# Side-chain replacements in a minibinder against a Bacillales protein

The target was a chitobiase/beta-hexosaminidase C-terminal domain-containing protein from Bacillales.

Target sequence: MEFANGLIGLMKVAYNSAKDHQPPSSKSTPGNGKYTGPVDVKIETSEPATIYYTLDGSRPTFQSTKIKLSGTREFAETLKIEKTTTINYFTVDAAGNIEKNFNPLGNGKNYNSVTLTIK

Starting binder: DEFNMDRFSAEEMFRYASLALVAFIEQNPNSKYVRRAKRILRALEEGYRKGYSGAELLEIFLRGAQ

Computed backbone of the complex, before any changes:
Amino acid sequence: MEFANGLIGLMKVAYNSAKDHQPPSSKSTPGNGKYTGPVDVKIETSEPATIYYTLDGSRPTFQSTKIKLSGTREFAETLKIEKTTTINYFTVDAAGNIEKNFNPLGNGKNYNSVTLTIK
Amino acid sequence: DEFNMDRFSAEEMFRYASLALVAFIEQNPNSKYVRRAKRILRALEEGYRKGYSGAELLEIFLRGAQ
């Protein structure tokens, strides 16, 4: 009962937060391309947010590797990419708004993707 | 407009239940309920992928939380 009531309360917060806030946006630098040697890929967000991502070409979910970014306009986490990799990712702000209204557990592909081809 | 779990579509139920479970785990990493919360997330993911309705996903959520 305590656990269930706590979860329902968190659902209500997520529901109300989604109505009140603009979702985050993000970008990766560098973008899609062919590169010689390792590449440091920086993912920046428009606001403090959590980045969920995969490196194996799979679809990102809430259970994927995550990076929590705090502060306003902080530099994003840098991922060192040493082999040909597709980074699939989405971002969630502290209020629970999800970039591009992506549904992490659905079948859609409305998440961000960047492919770095390493020679 | 009003929070009402009984009226959520499958997508809405899935989204808000998943966000709630993630928030619970983040806020309570040492809780005895963390393993159960993760199990509910996996069950919701499987149900949603299989095309369960909002009502069926709500049932998974409520049964897992009891």

All structures and effects described here were computed, and none was confirmed by experiment.

## L21D + R42L

L21D + R42L made the modelled interaction much weaker than in the parent, the running best design. Binder L21 had rested against target L7, while binder R42 only grazed target Q63. The candidate could not be placed reliably, plausibly because aspartate brought charge into a hydrophobic contact.

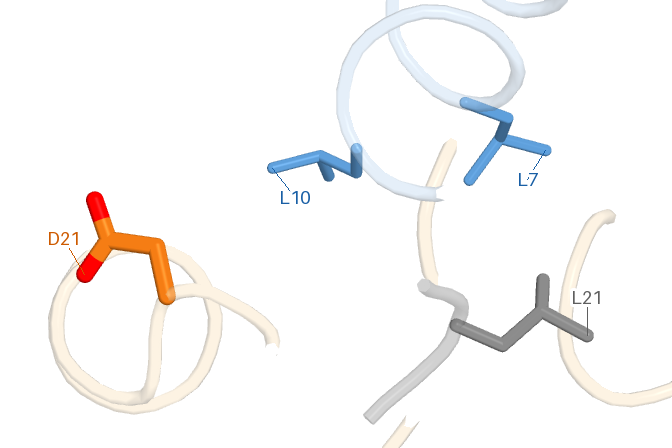
L21D laid onto the parent's pose near target L7 and L10, with the old side chain gray, the new one orange and target residues blue. Each close-up shows one of several predicted models, with close polar atoms joined by dashes; the text goes by what most predictions agree on, which may be fewer bonds.

## F24I + A65V

The modelled interaction weakened with F24I + A65V. Binder F24 had covered target F3 and L7, and binder A65 had met target F3 and A4. The new arrangement was uncertain, but since both replacements were nonpolar, shape may have mattered at this patch.

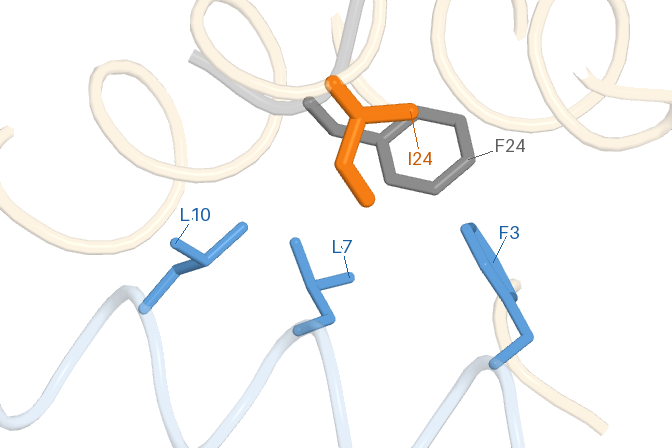
F24I beside target F3, L7 and L10.

## F3V + E26D + L62D

F3V + E26D + L62D also gave a weaker modelled interaction, without a dependable structure. Binder F3 had spanned target I8, M11, K12 and Y15, binder E26 had formed a salt bridge with target K66, and binder L62 had brushed target I8. Shortening either of the first two side chains could have cost these contacts.

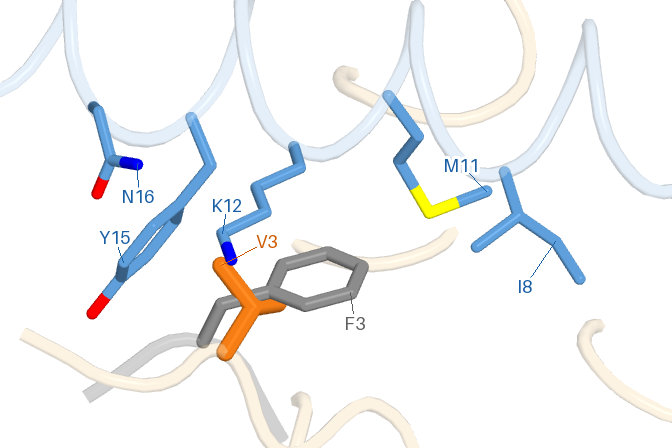
F3V beside target I8, M11, K12 and Y15.

## Y33N + E45D + R49Q

Y33N + E45D + R49Q strengthened the modelled interaction and became the parent. Binder position 45 exchanged contact with target L105 for a salt bridge to target R59, which binder Q49 also reached. Binder N33 retained contact with target F3, and the backbone of binder K38 gained a hydrogen bond to target Q63. Removing a positive charge near target R59 may have helped, although no replacement was tested alone.

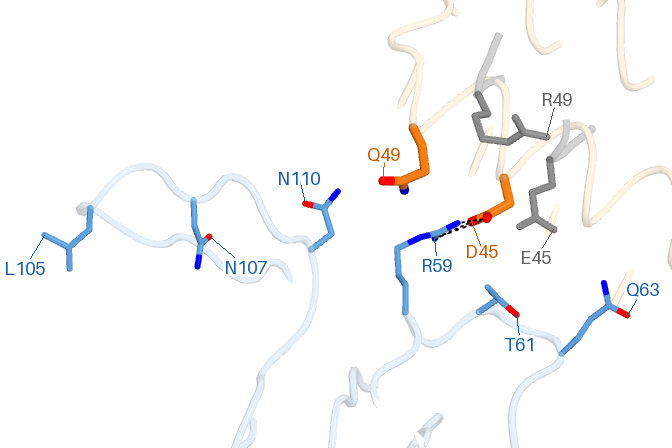
E45D and R49Q with target R59, T61, Q63 and L105.

## L19V + Q49Y

L19V + Q49Y left the modelled interaction essentially unchanged, so the parent was retained. Binder V19 still met target A14 and G96, and binder Y49 still lay against target R59, consistent with the similar result.

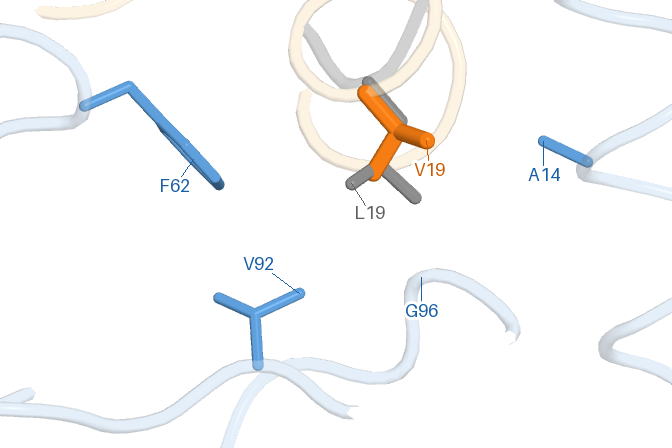
L19V among target A14, F62, V92 and G96.

## F8V + Q49S

With F8V + Q49S, the modelled interaction became weaker. Binder F8 had lain against target M11 and Y15, whereas valine made no stable contact, and binder S49 scarcely reached target R59. Both side chains appeared too short for their partners.

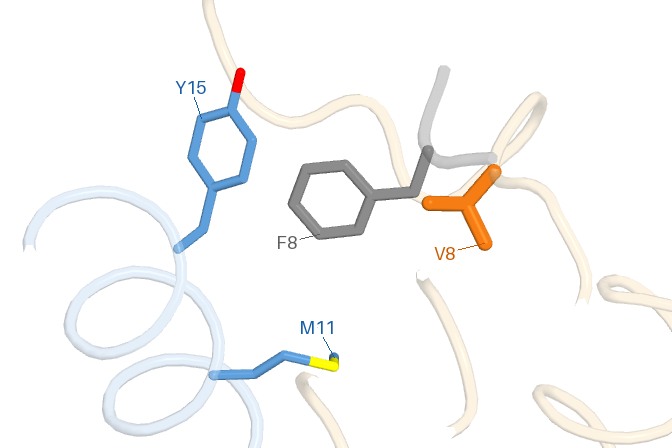
F8V near target M11 and Y15.

## M5F + A37F

A much weaker modelled interaction followed M5F + A37F. Binder position 5 kept target M11 but lost I8. Binder position 37, previously just touching target F3, now met target L7. Binder F3, F8 and R36 also lost contacts, suggesting that the added rings displaced their neighbors.

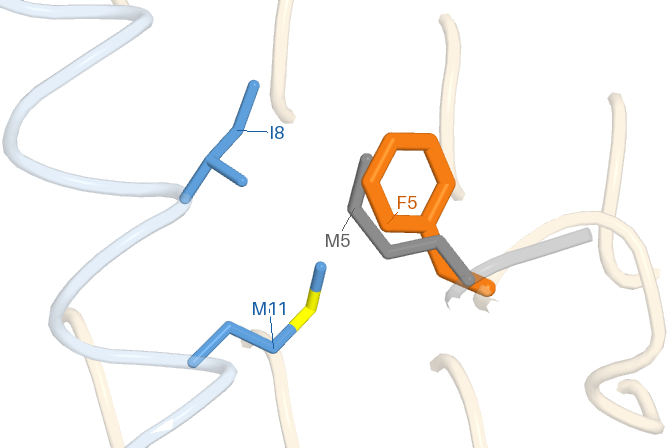
M5F beside target I8 and M11.

## F3N + A17I

F3N + A17I weakened the modelled interaction sharply and left the binder's position unresolved. Asparagine removed the ring that had covered target I8, M11, K12 and Y15. Isoleucine added bulk where binder A17 had met target M11, so lost packing and crowding were both possible causes.

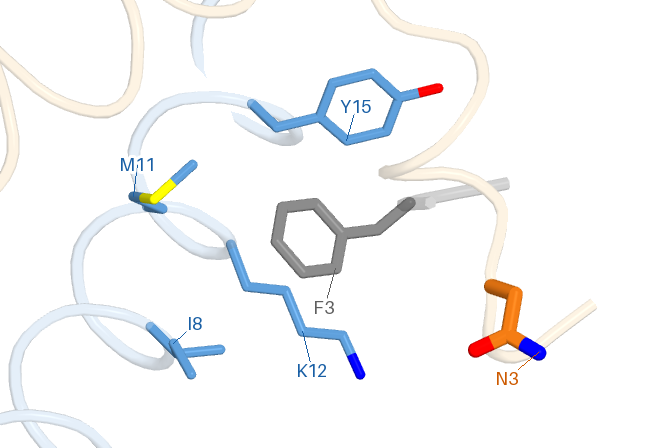
F3N laid onto the parent's pose, with target I8, M11, K12 and Y15.

## L19Y + N33W

The modelled interaction was weaker for L19Y + N33W. Binder Y19 kept target A14 and G96 and added A95, while binder W33 met target F3 as asparagine had. These contacts did not explain the decline.

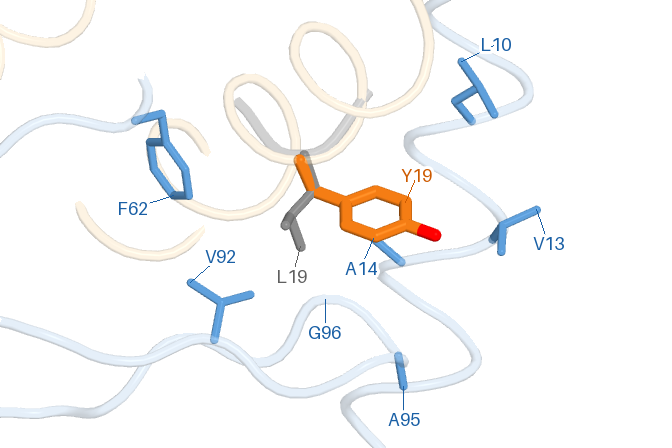
L19Y among target A14, F62, A95 and G96.

## A20P + L21F + F24M

A20P + L21F + F24M produced a far weaker modelled interaction. Binder position 20 kept target L10 but lost M11, and binder F21 stayed against target L7. Binder M24 lost target F3 and only skimmed L7. Proline, which lacks a backbone NH for hydrogen bonding, may also have distorted the binder's first helix.

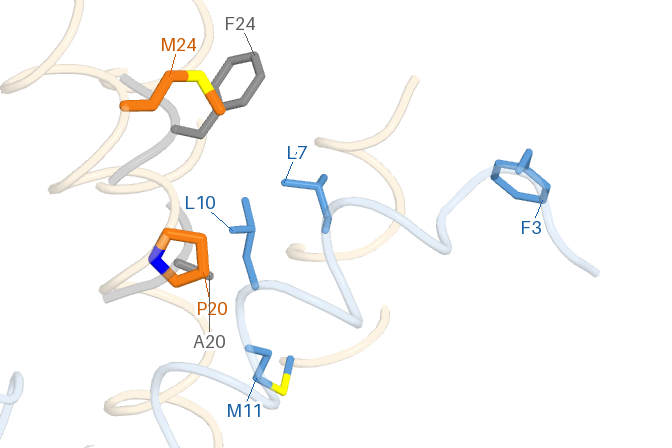
A20P and F24M with target F3, L7, L10 and M11.

## D1S + R15Q

The modelled interaction grew stronger with D1S + R15Q, which was carried forward. Binder S1 hydrogen-bonded to target Y15, as the backbone of D1 had. Binder Q15 preserved arginine's contacts with target N97 and I98 and added a hydrogen bond to the backbone of target G96. The shorter, neutral amide may have fitted this loop better.

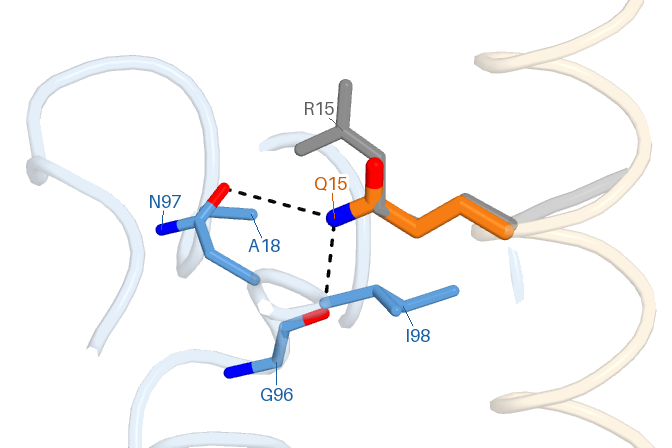
R15Q with target A18, G96, N97 and I98.

## S18T + L19I + Q49N

S18T + L19I + Q49N greatly weakened the modelled interaction. Binder position 18 lost target F62, position 19 kept target A14 but lost G96, and position 49 lost target R59. Binder K38 and L41 also left target Q63. Together, these conservative replacements seemed to loosen the binder from the target's loops.

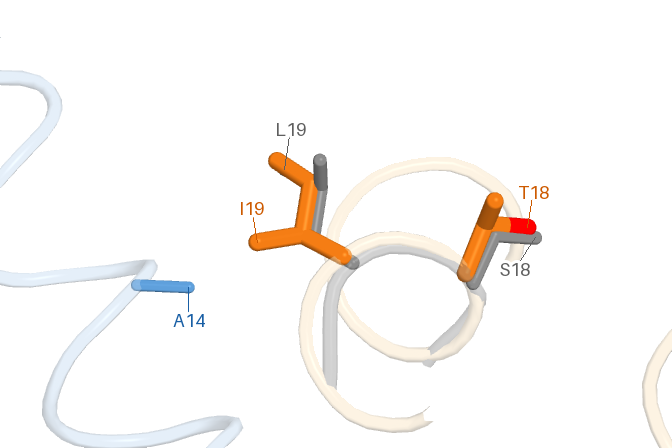
L19I and S18T near target A14, with the old binder laid onto the new pose.

## M5R + L19D

For M5R + L19D, the modelled interaction was much weaker and no reliable complex emerged. Binder M5 had contacted target I8 and M11, and binder L19 had contacted target A14 and G96. Charges at these largely nonpolar sites would probably be costly to bury.

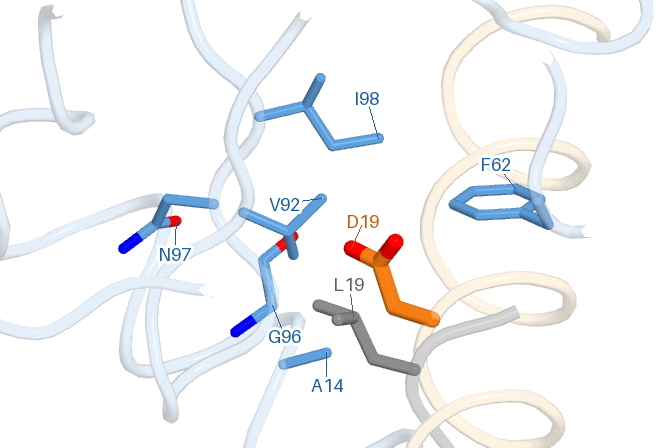
L19D with target A14, F62, V92 and G96.

## Y16F + A37G

Y16F + A37G gave a stronger modelled interaction and became the next parent. The ring at binder position 16 kept target A14 and Y15 while trading M11 for A18. Binder G37, like alanine, made only marginal contact with target F3. Losing the hydroxyl may have let the ring settle against the target helix, though its contribution was not isolated.

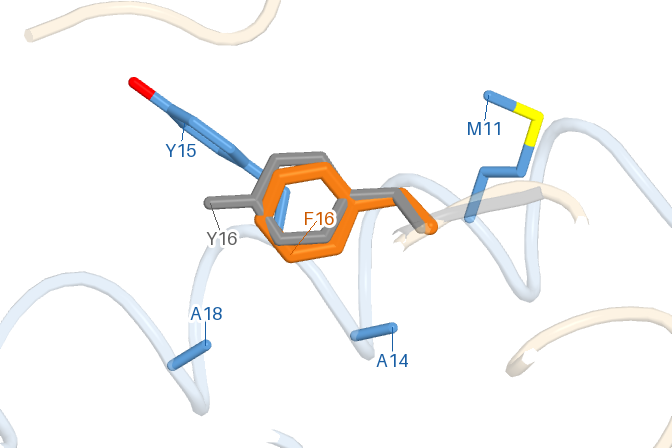
Y16F beside target M11, A14, Y15 and A18.

## F16L + S18V

The modelled interaction became far weaker with F16L + S18V. Binder L16 kept target A14 and Y15 but shifted from A18 to M11. Binder V18 still met target F62, yet binder F14 lost that partner and binder Q15 lost its hydrogen bond to target G96. Ring removal or added branching may have moved the binder helix.

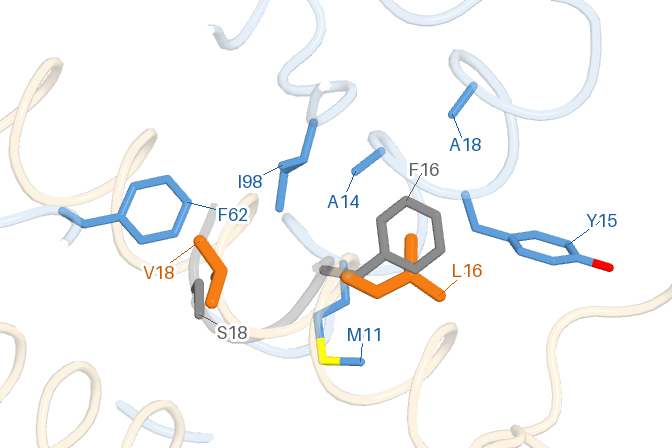
F16L and S18V with target M11, A14, Y15, A18 and F62.

## E2D + A20G + F61L

E2D + A20G + F61L yielded a weaker modelled interaction. Binder D2 gained a hydrogen bond to target Y15 and a salt bridge to target K19, and binder L61 kept target L7 and M11. However, binder G20 largely lost alanine's contact with target L10 and M11, and binder S1, F3 and F8 also lost contacts. The polar gains apparently did not compensate.

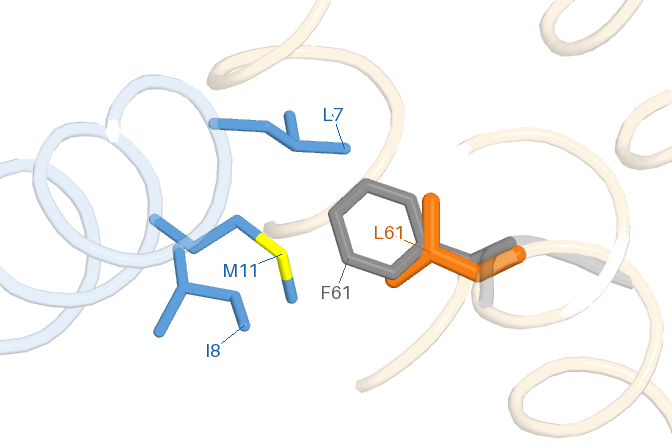
F61L beside target L7, I8 and M11.

## R42K + F61N

R42K + F61N weakened the modelled interaction. Binder position 42 remained peripheral to target Q63, while binder N61 scarcely touched target L7 and M11, which phenylalanine had covered. The small polar side chain was therefore the likelier cause.

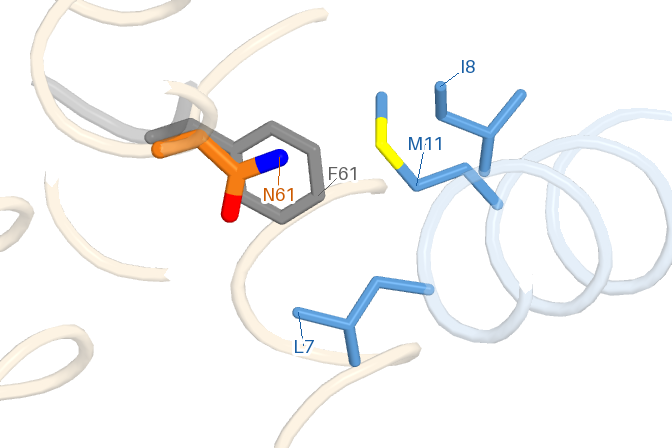
F61N beside target L7, I8 and M11.

## The resulting design and the target's preferences

The best design was the Y16F + A37G candidate, which carried D1S + R15Q + Y16F + Y33N + A37G + E45D + R49Q relative to the start. Its modelled interaction was far stronger than that of the starting binder, and its interface was predicted with confidence.

Final binder: SEFNMDRFSAEEMFQFASLALVAFIEQNPNSKNVRRGKRILRALDEGYQKGYSGAELLEIFLRGAQ

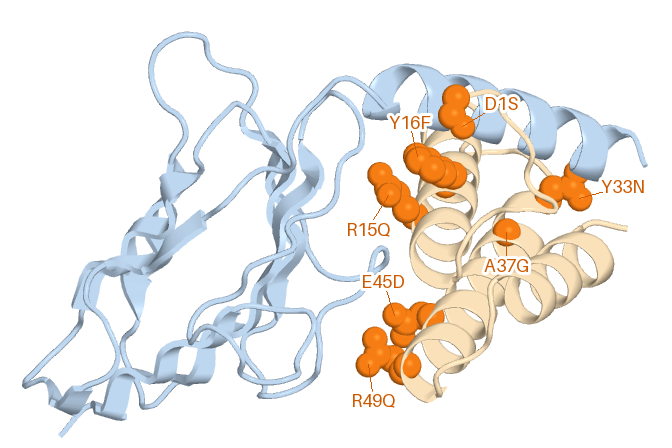
The final complex, with the target pale blue, the binder pale orange and side chains that differ from the start as orange spheres.

The predictions favored nonpolar coverage of the target helix bearing F3, L7, I8, L10, M11, A14 and Y15. Binder rings at positions 3, 8, 16, 24 and 61 supplied this, together with M5 and L21. Small residues suited binder positions 17, 20 and 37, with alanine preferred at 20. Leucine, or apparently valine, fitted binder position 19.

Around the target's loops, the predictions favored binder Q15 toward target G96, binder S18 beside target F62, and binder D45 with glutamine or tyrosine at 49 against target R59. Binder E11 and E26 paired with target K100 and K66.

Because replacements were always combined, these preferences remained inferences. The predictions argued against charge at binder positions 5, 19 and 21, loss of the interface rings, bulk at 17 or 37, proline or glycine at 20, branching at 18, and short side chains at 49.